Side-chain swaps in a minibinder for a HEAT repeat protein

The target is a HEAT repeat domain-containing protein from Pseudomonadota.

Target sequence: MTGQGTRPEDVLPDDQDFTTIQGVRVRKGTIFAALKNIELLQSGDPELRAAALKTLRDLAPALVVLDLHRHFQCRDPEVEQLIADAAEKLEG

Starting binder sequence: SLLIKFYLELTPDLSEKEKRKASRFLRLLLSYFPVKSEESARKFAEVFERNYEYIVGNFPDDN

Predicted complex (target, then binder):
């Protein structure tokens, strides 16, 4: 049964919405999506903050391969830490 | 902002509409992510030019 099925991600209509940078697939709009989630952190709502951080952790590898961690420092220390953690994992 | 200055210098042929859109996006980015140095601003301006469509994505046009 494996190898024959179609996964939801396999039927995405926009294959052109991805590029590969240093072996990481980066979906179109990843940095803008990250900025939207950082805006949610500014709301002060604990549930929105937790959801935004979870999403940012998922986005972090794409931020790293775009060199965000080398050129910028995030004003939010939790976001800065999750980016730094992702950079360490990709390097090592 | 040095990042915006360097990007616009790399892309002198952009229309005024395109320049405004890029500047708006970079200001939003900088509001959460100050650059570390002038060298970083130069280097990321090149990354931004090279990967514009993937970085900016669905960011709305001004007009």
């Amino acid at each position: 049964m494996t190898g024959q099925g179609t996964r939801p991600e396999d039927v995405l209509p926009d294959d052109q919405d991805f590029t590969t940078i240093q072996g990481v697939r980066v979906r179109k709009g990843t940095i803008f999506a990250a900025l939207k989630n950082i805006e949610l952190l500014q709301s002060g709502d604990p549930e929105l903050r937790a959801a935004a951080l979870k999403t940012l952790r998922d986005l972090a590898p794409a931020l790293v391969v775009l060199d965000l961690h080398r050129h910028f420092q995030c004003r939010d220390p939790e976001v800065e830490q999750l980016i730094a953690d992702a950079a360490e994992k990709l390097e090592g | 902002s040095l990042l915006i200055k360097f990007y616009l210098e790399l892309t002198p042929d952009l229309s005024e509409k395109e320049k405004r859109k890029a500047s708006r996006f970079l200001r939003l980015l900088l509001s959460y992510f100050p650059v570390k140095s002038e060298e970083s601003a130069r280097k990321f301006a090149e990354v931004f030019e090279r990967n514009y469509e993937y970085i900016v994505g669905n960011f709305p046009d001004d007009n």

All structures and binding effects here are computed, not measured, and the predictions may be mistaken.

Round 1 makes the swap Glu16Pro in the starting binder, the first reference, and predicted binding stays about the same. Neither residue at this site in the binder's second helix keeps steady contact with the target. The swap is not kept.

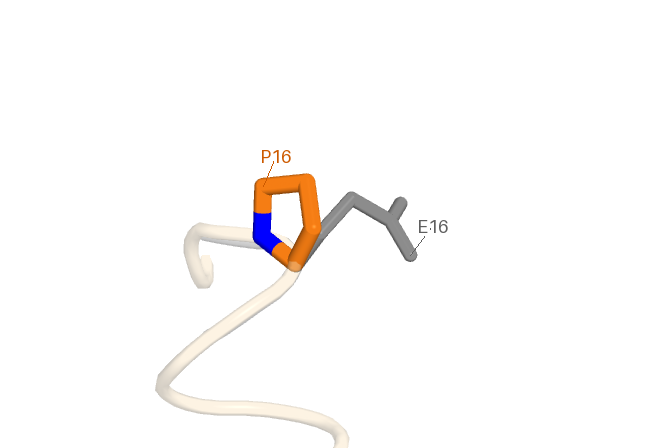
Glu16Pro, with the old side chain gray and the new one orange; target residues, otherwise blue, are too distant to be drawn. Dashes in these pictures mark polar contacts in a single prediction; some don't hold up in repeat predictions, and the text doesn't count them.

Round 2 tries Ile55Arg in the third helix, and the modelled interaction is essentially unchanged. Isoleucine rests against the target's nonpolar Ile31 and Leu66, whereas arginine finds no steady partner. The contacts do not explain why this loss is tolerated, and isoleucine stays.

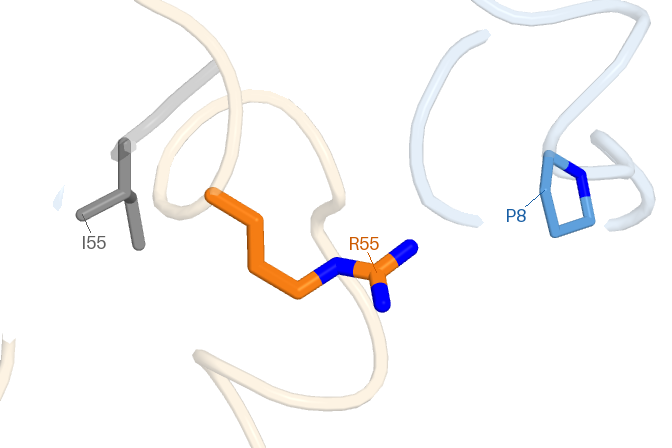
Ile55Arg with target Pro8, the old binder laid onto the new pose.

In round 3, Ser40Leu, also in the third helix, is predicted to bind far worse. Serine lies against target His71 and hydrogen-bonds to it. Leucine still touches the histidine but cannot make the bond, and binder Lys43 loses its own contact with His71. The site may be too tight for a bulky nonpolar group.

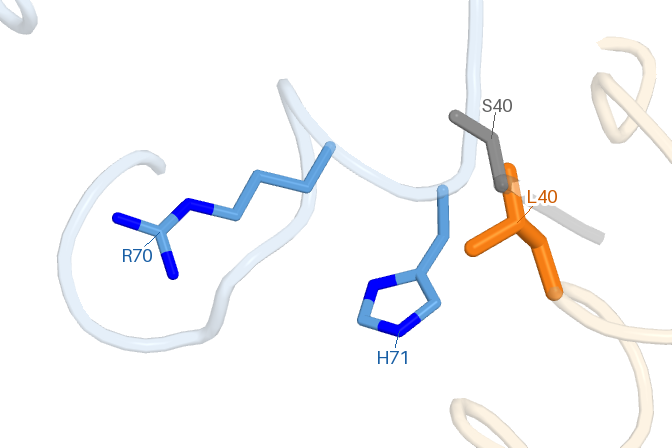
Ser40Leu beside target Arg70 and His71.

Round 4 puts Lys36His into the loop after the binder's strand, and the modelled interaction gets weaker. Histidine keeps the main-chain hydrogen bond with target His71 but gives up lysine's bond to the His69 backbone and its contact with Arg70. It instead touches target Gln73 and bonds to the Phe72 backbone. This exchange alone does not show why it fares worse.

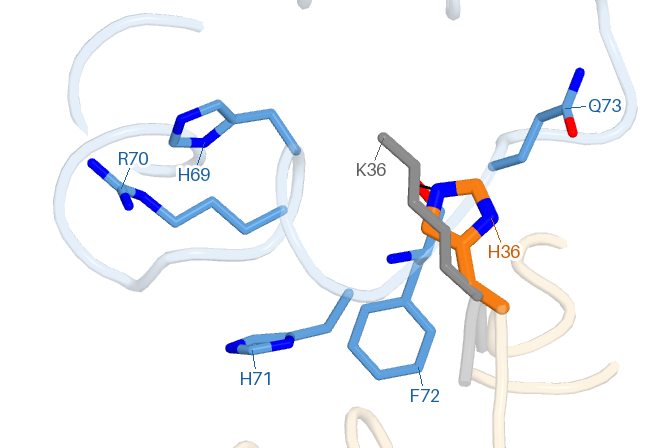
Lys36His with the target stretch from His69 to Gln73.

With Phe25Arg in round 5, the design is less likely to bind, by the model. From the second helix, phenylalanine covers a hydrophobic patch formed by target Ile31, Phe32 and Leu35. Arginine reaches only Phe32, and its charge probably suits this surface poorly. The reference stands.

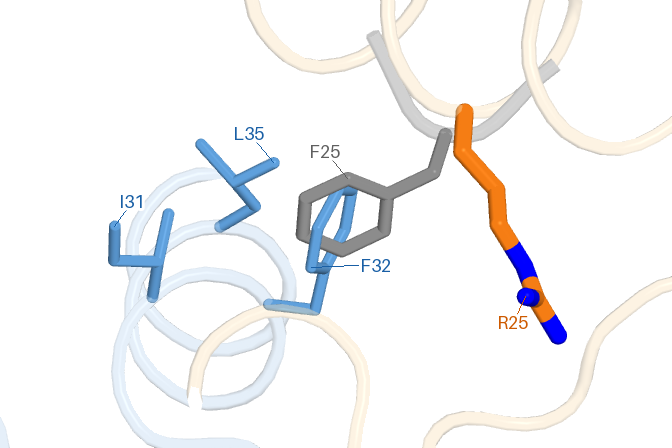
Phe25Arg with target Ile31, Phe32 and Leu35.

Round 6 returns to the loop with Lys36Leu, which is predicted to bind about as well as the reference and is not kept. Leucine retains the main-chain bond to target His71 and touches His71 and Phe72. Like histidine, it loses His69 and Arg70, so those losses are unlikely to explain round 4. The shape or polarity of the histidine ring may matter more.

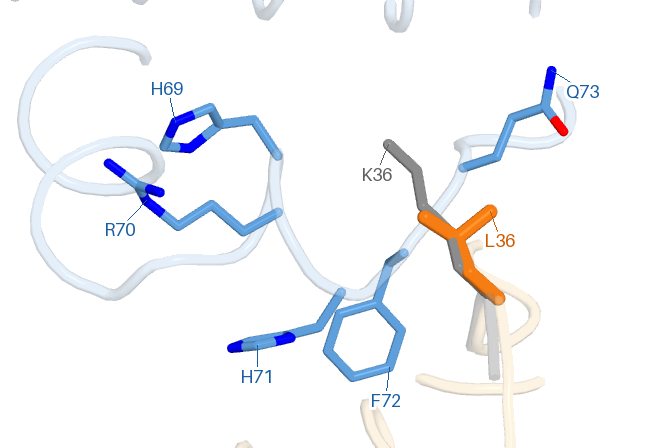
Lys36Leu with target residues His69 through Gln73.

Tyr32Phe, in round 7, is expected neither to help nor to hurt. At the end of the second helix, either ring lies against target Ile38 and Glu39, while the main chain bonds to that of Arg75. The hydroxyl seems dispensable, though the reference keeps tyrosine.

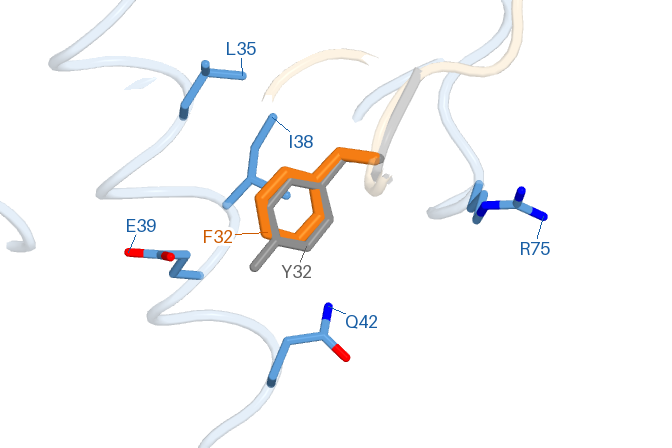
Tyr32Phe among target Leu35, Ile38, Glu39, Gln42 and Arg75.

Round 8 tests Ser40Thr, and the modelled interface deteriorates sharply. Threonine still touches target His71 and makes a hydrogen bond to its backbone, so a hydroxyl is not enough. Taken with leucine, this suggests that the position has little room for a larger, branched side chain.

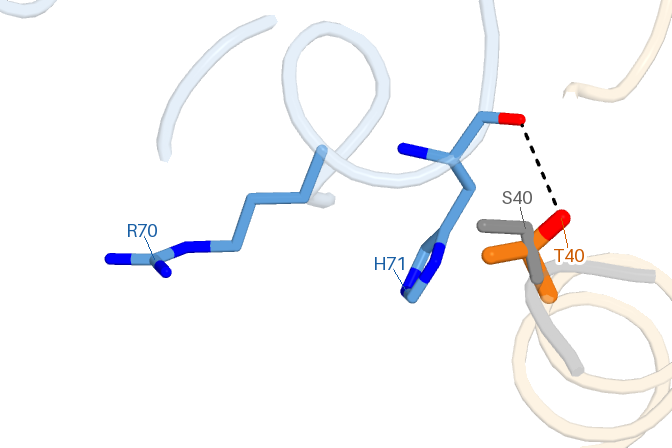
Ser40Thr next to target Arg70 and His71.

Round 9 brings Phe44Met to the third helix, with little change in predicted binding. Methionine preserves the ring's contacts with target Leu68, His71 and Phe72 and adds Asp67. Among other shifts, binder Phe48 reaches target Phe72, while binder Phe33 parts from Leu68. Gains and losses may roughly cancel, and the starting design remains the reference.

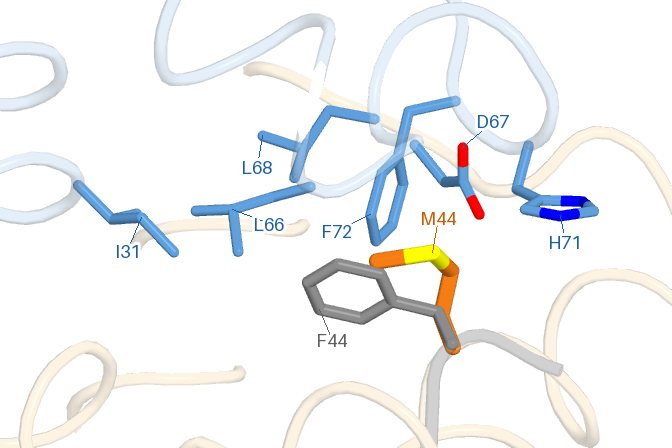
Phe44Met among target Ile31, Leu66, Asp67, Leu68, His71 and Phe72.

In round 10, Glu53Tyr, farther along the third helix, is predicted to bind better. Glutamate only grazes target Lys28 and Gly29. Tyrosine settles against target Lys28 and Asp17 and hydrogen-bonds to the aspartate, which binder Tyr54 no longer touches. A neutral ring with a hydrogen-bond donor plausibly suits this acidic partner better than another negative charge does. This design becomes the reference.

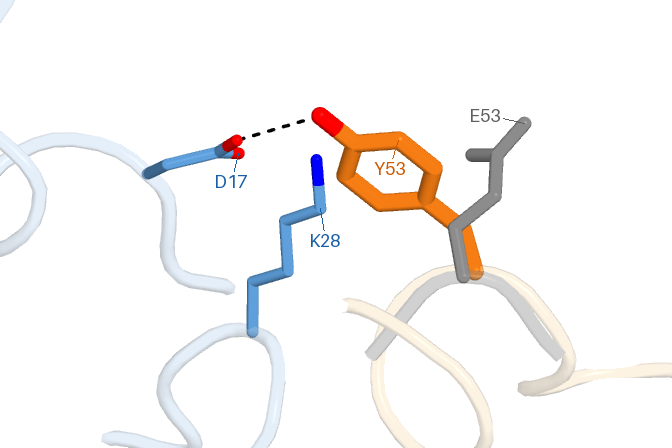
Glu53Tyr with target Asp17 and Lys28.

Round 11 adds Val35Thr in the binder's strand, and the modelled interaction holds level. Threonine, similar in shape to valine, also touches target Phe72. The hydrogen bond from binder Ser40 to target His71 disappears with no evident cost, which supports the idea that size matters more than that bond at position 40. Valine stays.

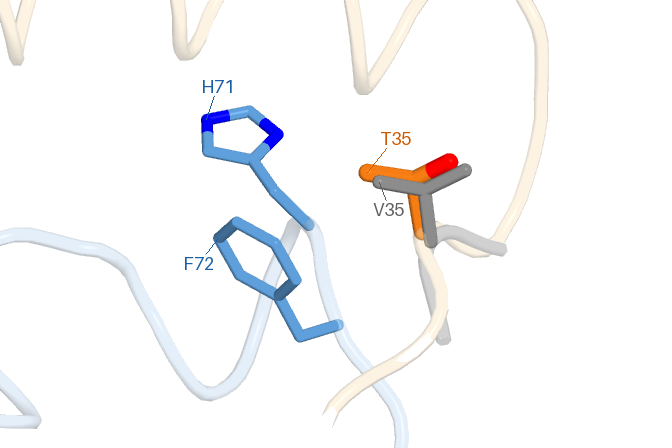
Val35Thr near target His71 and Phe72.

Round 12 repeats Phe44Met, now alongside Tyr53, and the swap is expected to hurt. Methionine touches the same target residues as in round 9, and again binder Phe48 gains target Phe72 while binder Phe33 loses Leu68. These contacts do not account for the different outcome, but a swap that is neutral in one design need not be neutral in the next.

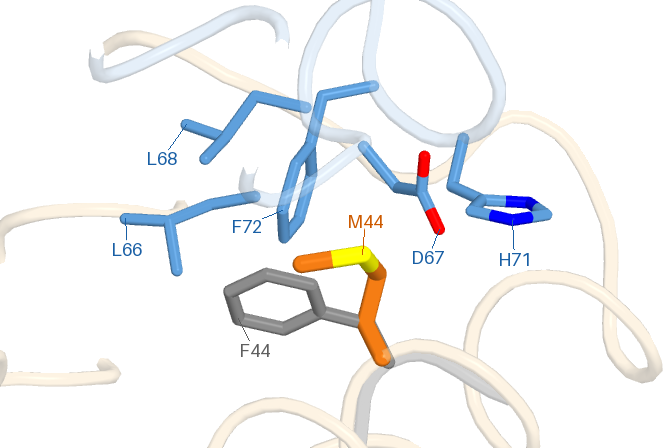
Phe44Met with target Leu66, Asp67, Leu68, His71 and Phe72.

With Lys43Tyr in round 13, the modelled interaction gets weaker. Both side chains reach target His71 from the third helix, but neighbouring binder Phe44 loses touch with target Leu68. A rigid ring may fit here less easily than flexible lysine, though the contacts leave the cause uncertain. Lysine is retained.

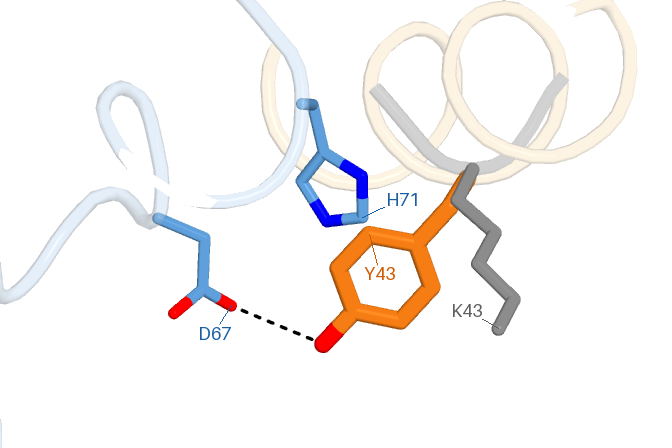
Lys43Tyr beside target Asp67 and His71.

Round 14 makes Phe33Leu in the strand, and the design is predicted to bind worse. Phenylalanine fills a hydrophobic pocket lined by target Leu35, Ile38, Leu68, Phe72, Cys74 and Ile83. Leucine reaches only Ile38, Phe72 and Cys74, and the backbones of binder Ser31 and Tyr32 lose their hydrogen bonds to target Arg75. The full ring probably helps hold the adjacent main chain in place, and it stays.

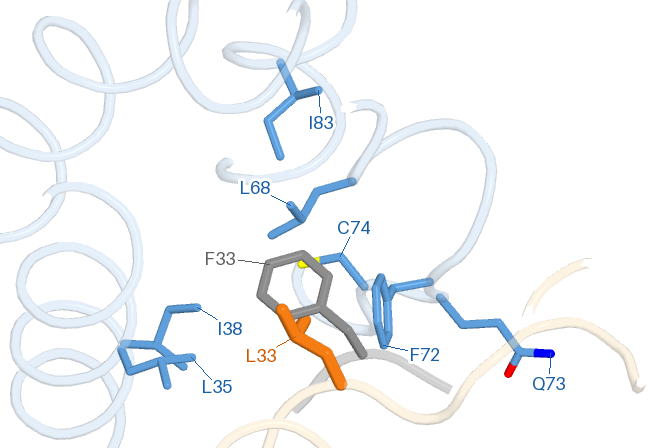
Phe33Leu among target Leu35, Ile38, Leu68, Phe72, Gln73, Cys74 and Ile83.

In round 15, Pro34Val, at the next strand position, makes the design far more likely to bind, by the model. Like proline, valine pairs through its backbone with target Gln73 and leans on Arg75. New main-chain hydrogen bonds appear elsewhere, from binder Leu30 to target Arg75 and from binder Tyr53 to target Gly29. Valine favors an extended conformation, whereas proline constrains the backbone and lacks an amide hydrogen, so a better-formed strand is a plausible cause. Binder Phe44 loses target Leu68 here too, so that loss need not be costly. The swap joins Tyr53 in the new reference.

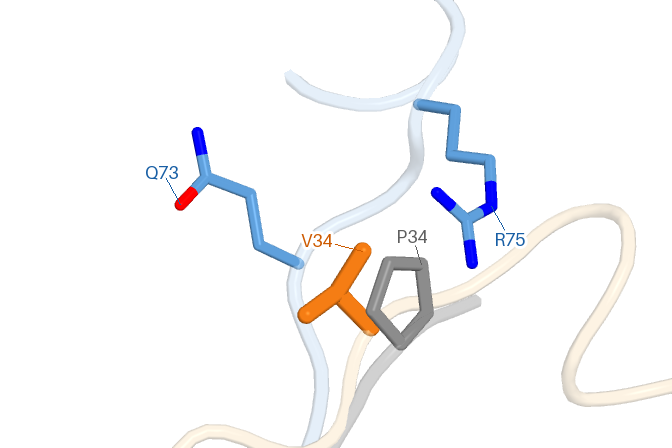
Pro34Val with target Gln73 and Arg75.

Round 16 tries Phe33Gln, and the modelled interface deteriorates greatly. Glutamine bonds to the backbone of target Cys74 but touches only Phe72 and Cys74, leaving the pocket's aliphatic residues behind. Together with the milder setback for leucine, this suggests that both bulk and hydrophobicity count here. The swap is dropped.

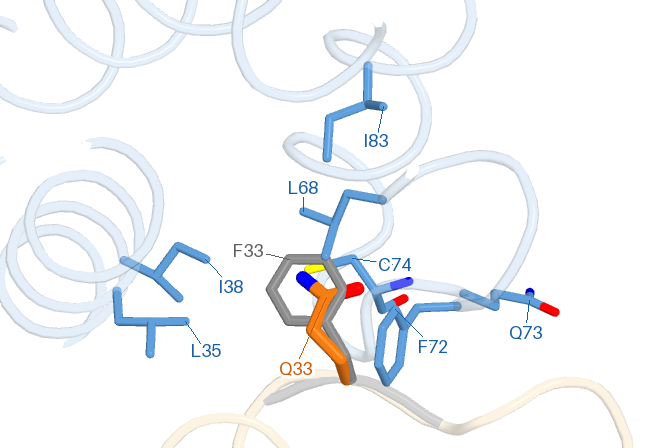
Phe33Gln with target Leu35, Ile38, Leu68, Phe72, Gln73, Cys74 and Ile83.

The best design overall carries Glu53Tyr and Pro34Val and is predicted to bind far better than the start, with a confidently modelled interface.

Final binder sequence: SLLIKFYLELTPDLSEKEKRKASRFLRLLLSYFVVKSEESARKFAEVFERNYYYIVGNFPDDN

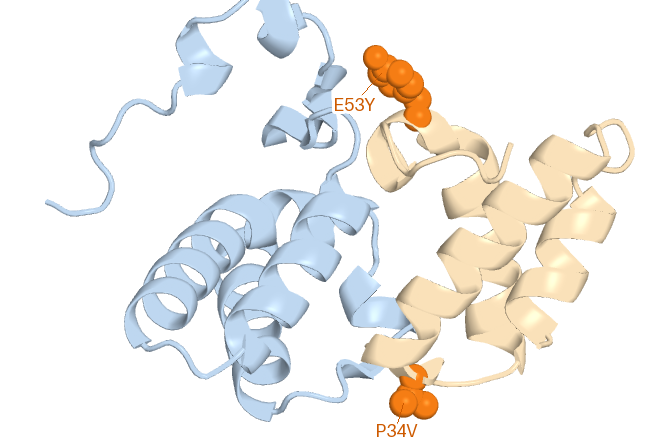
The final complex, with the target pale blue, the binder pale orange and the changed side chains, Val34 and Tyr53, as orange spheres.

For this target, the predictions favor a binder whose residues 32 to 36 pair, backbone to backbone, with target His71, Gln73 and Arg75. That segment does best with phenylalanine at 33 to fill the hydrophobic pocket and strand-forming valine at 34. Around it, they favor phenylalanine at binder position 25 over the target's nonpolar patch, small serine at 40 against target His71, phenylalanine at 44, and tyrosine at 53 to meet target Asp17 and Lys28.

The binder tolerates Pro16, Phe32, Thr35, Leu36 or Arg55, each tried alone, without predicted gain. The predictions argue most strongly against enlarging Ser40, putting polar glutamine at 33 or leaving proline at 34, and also against Arg25, Leu33, His36, Tyr43 and, with Tyr53 present, Met44.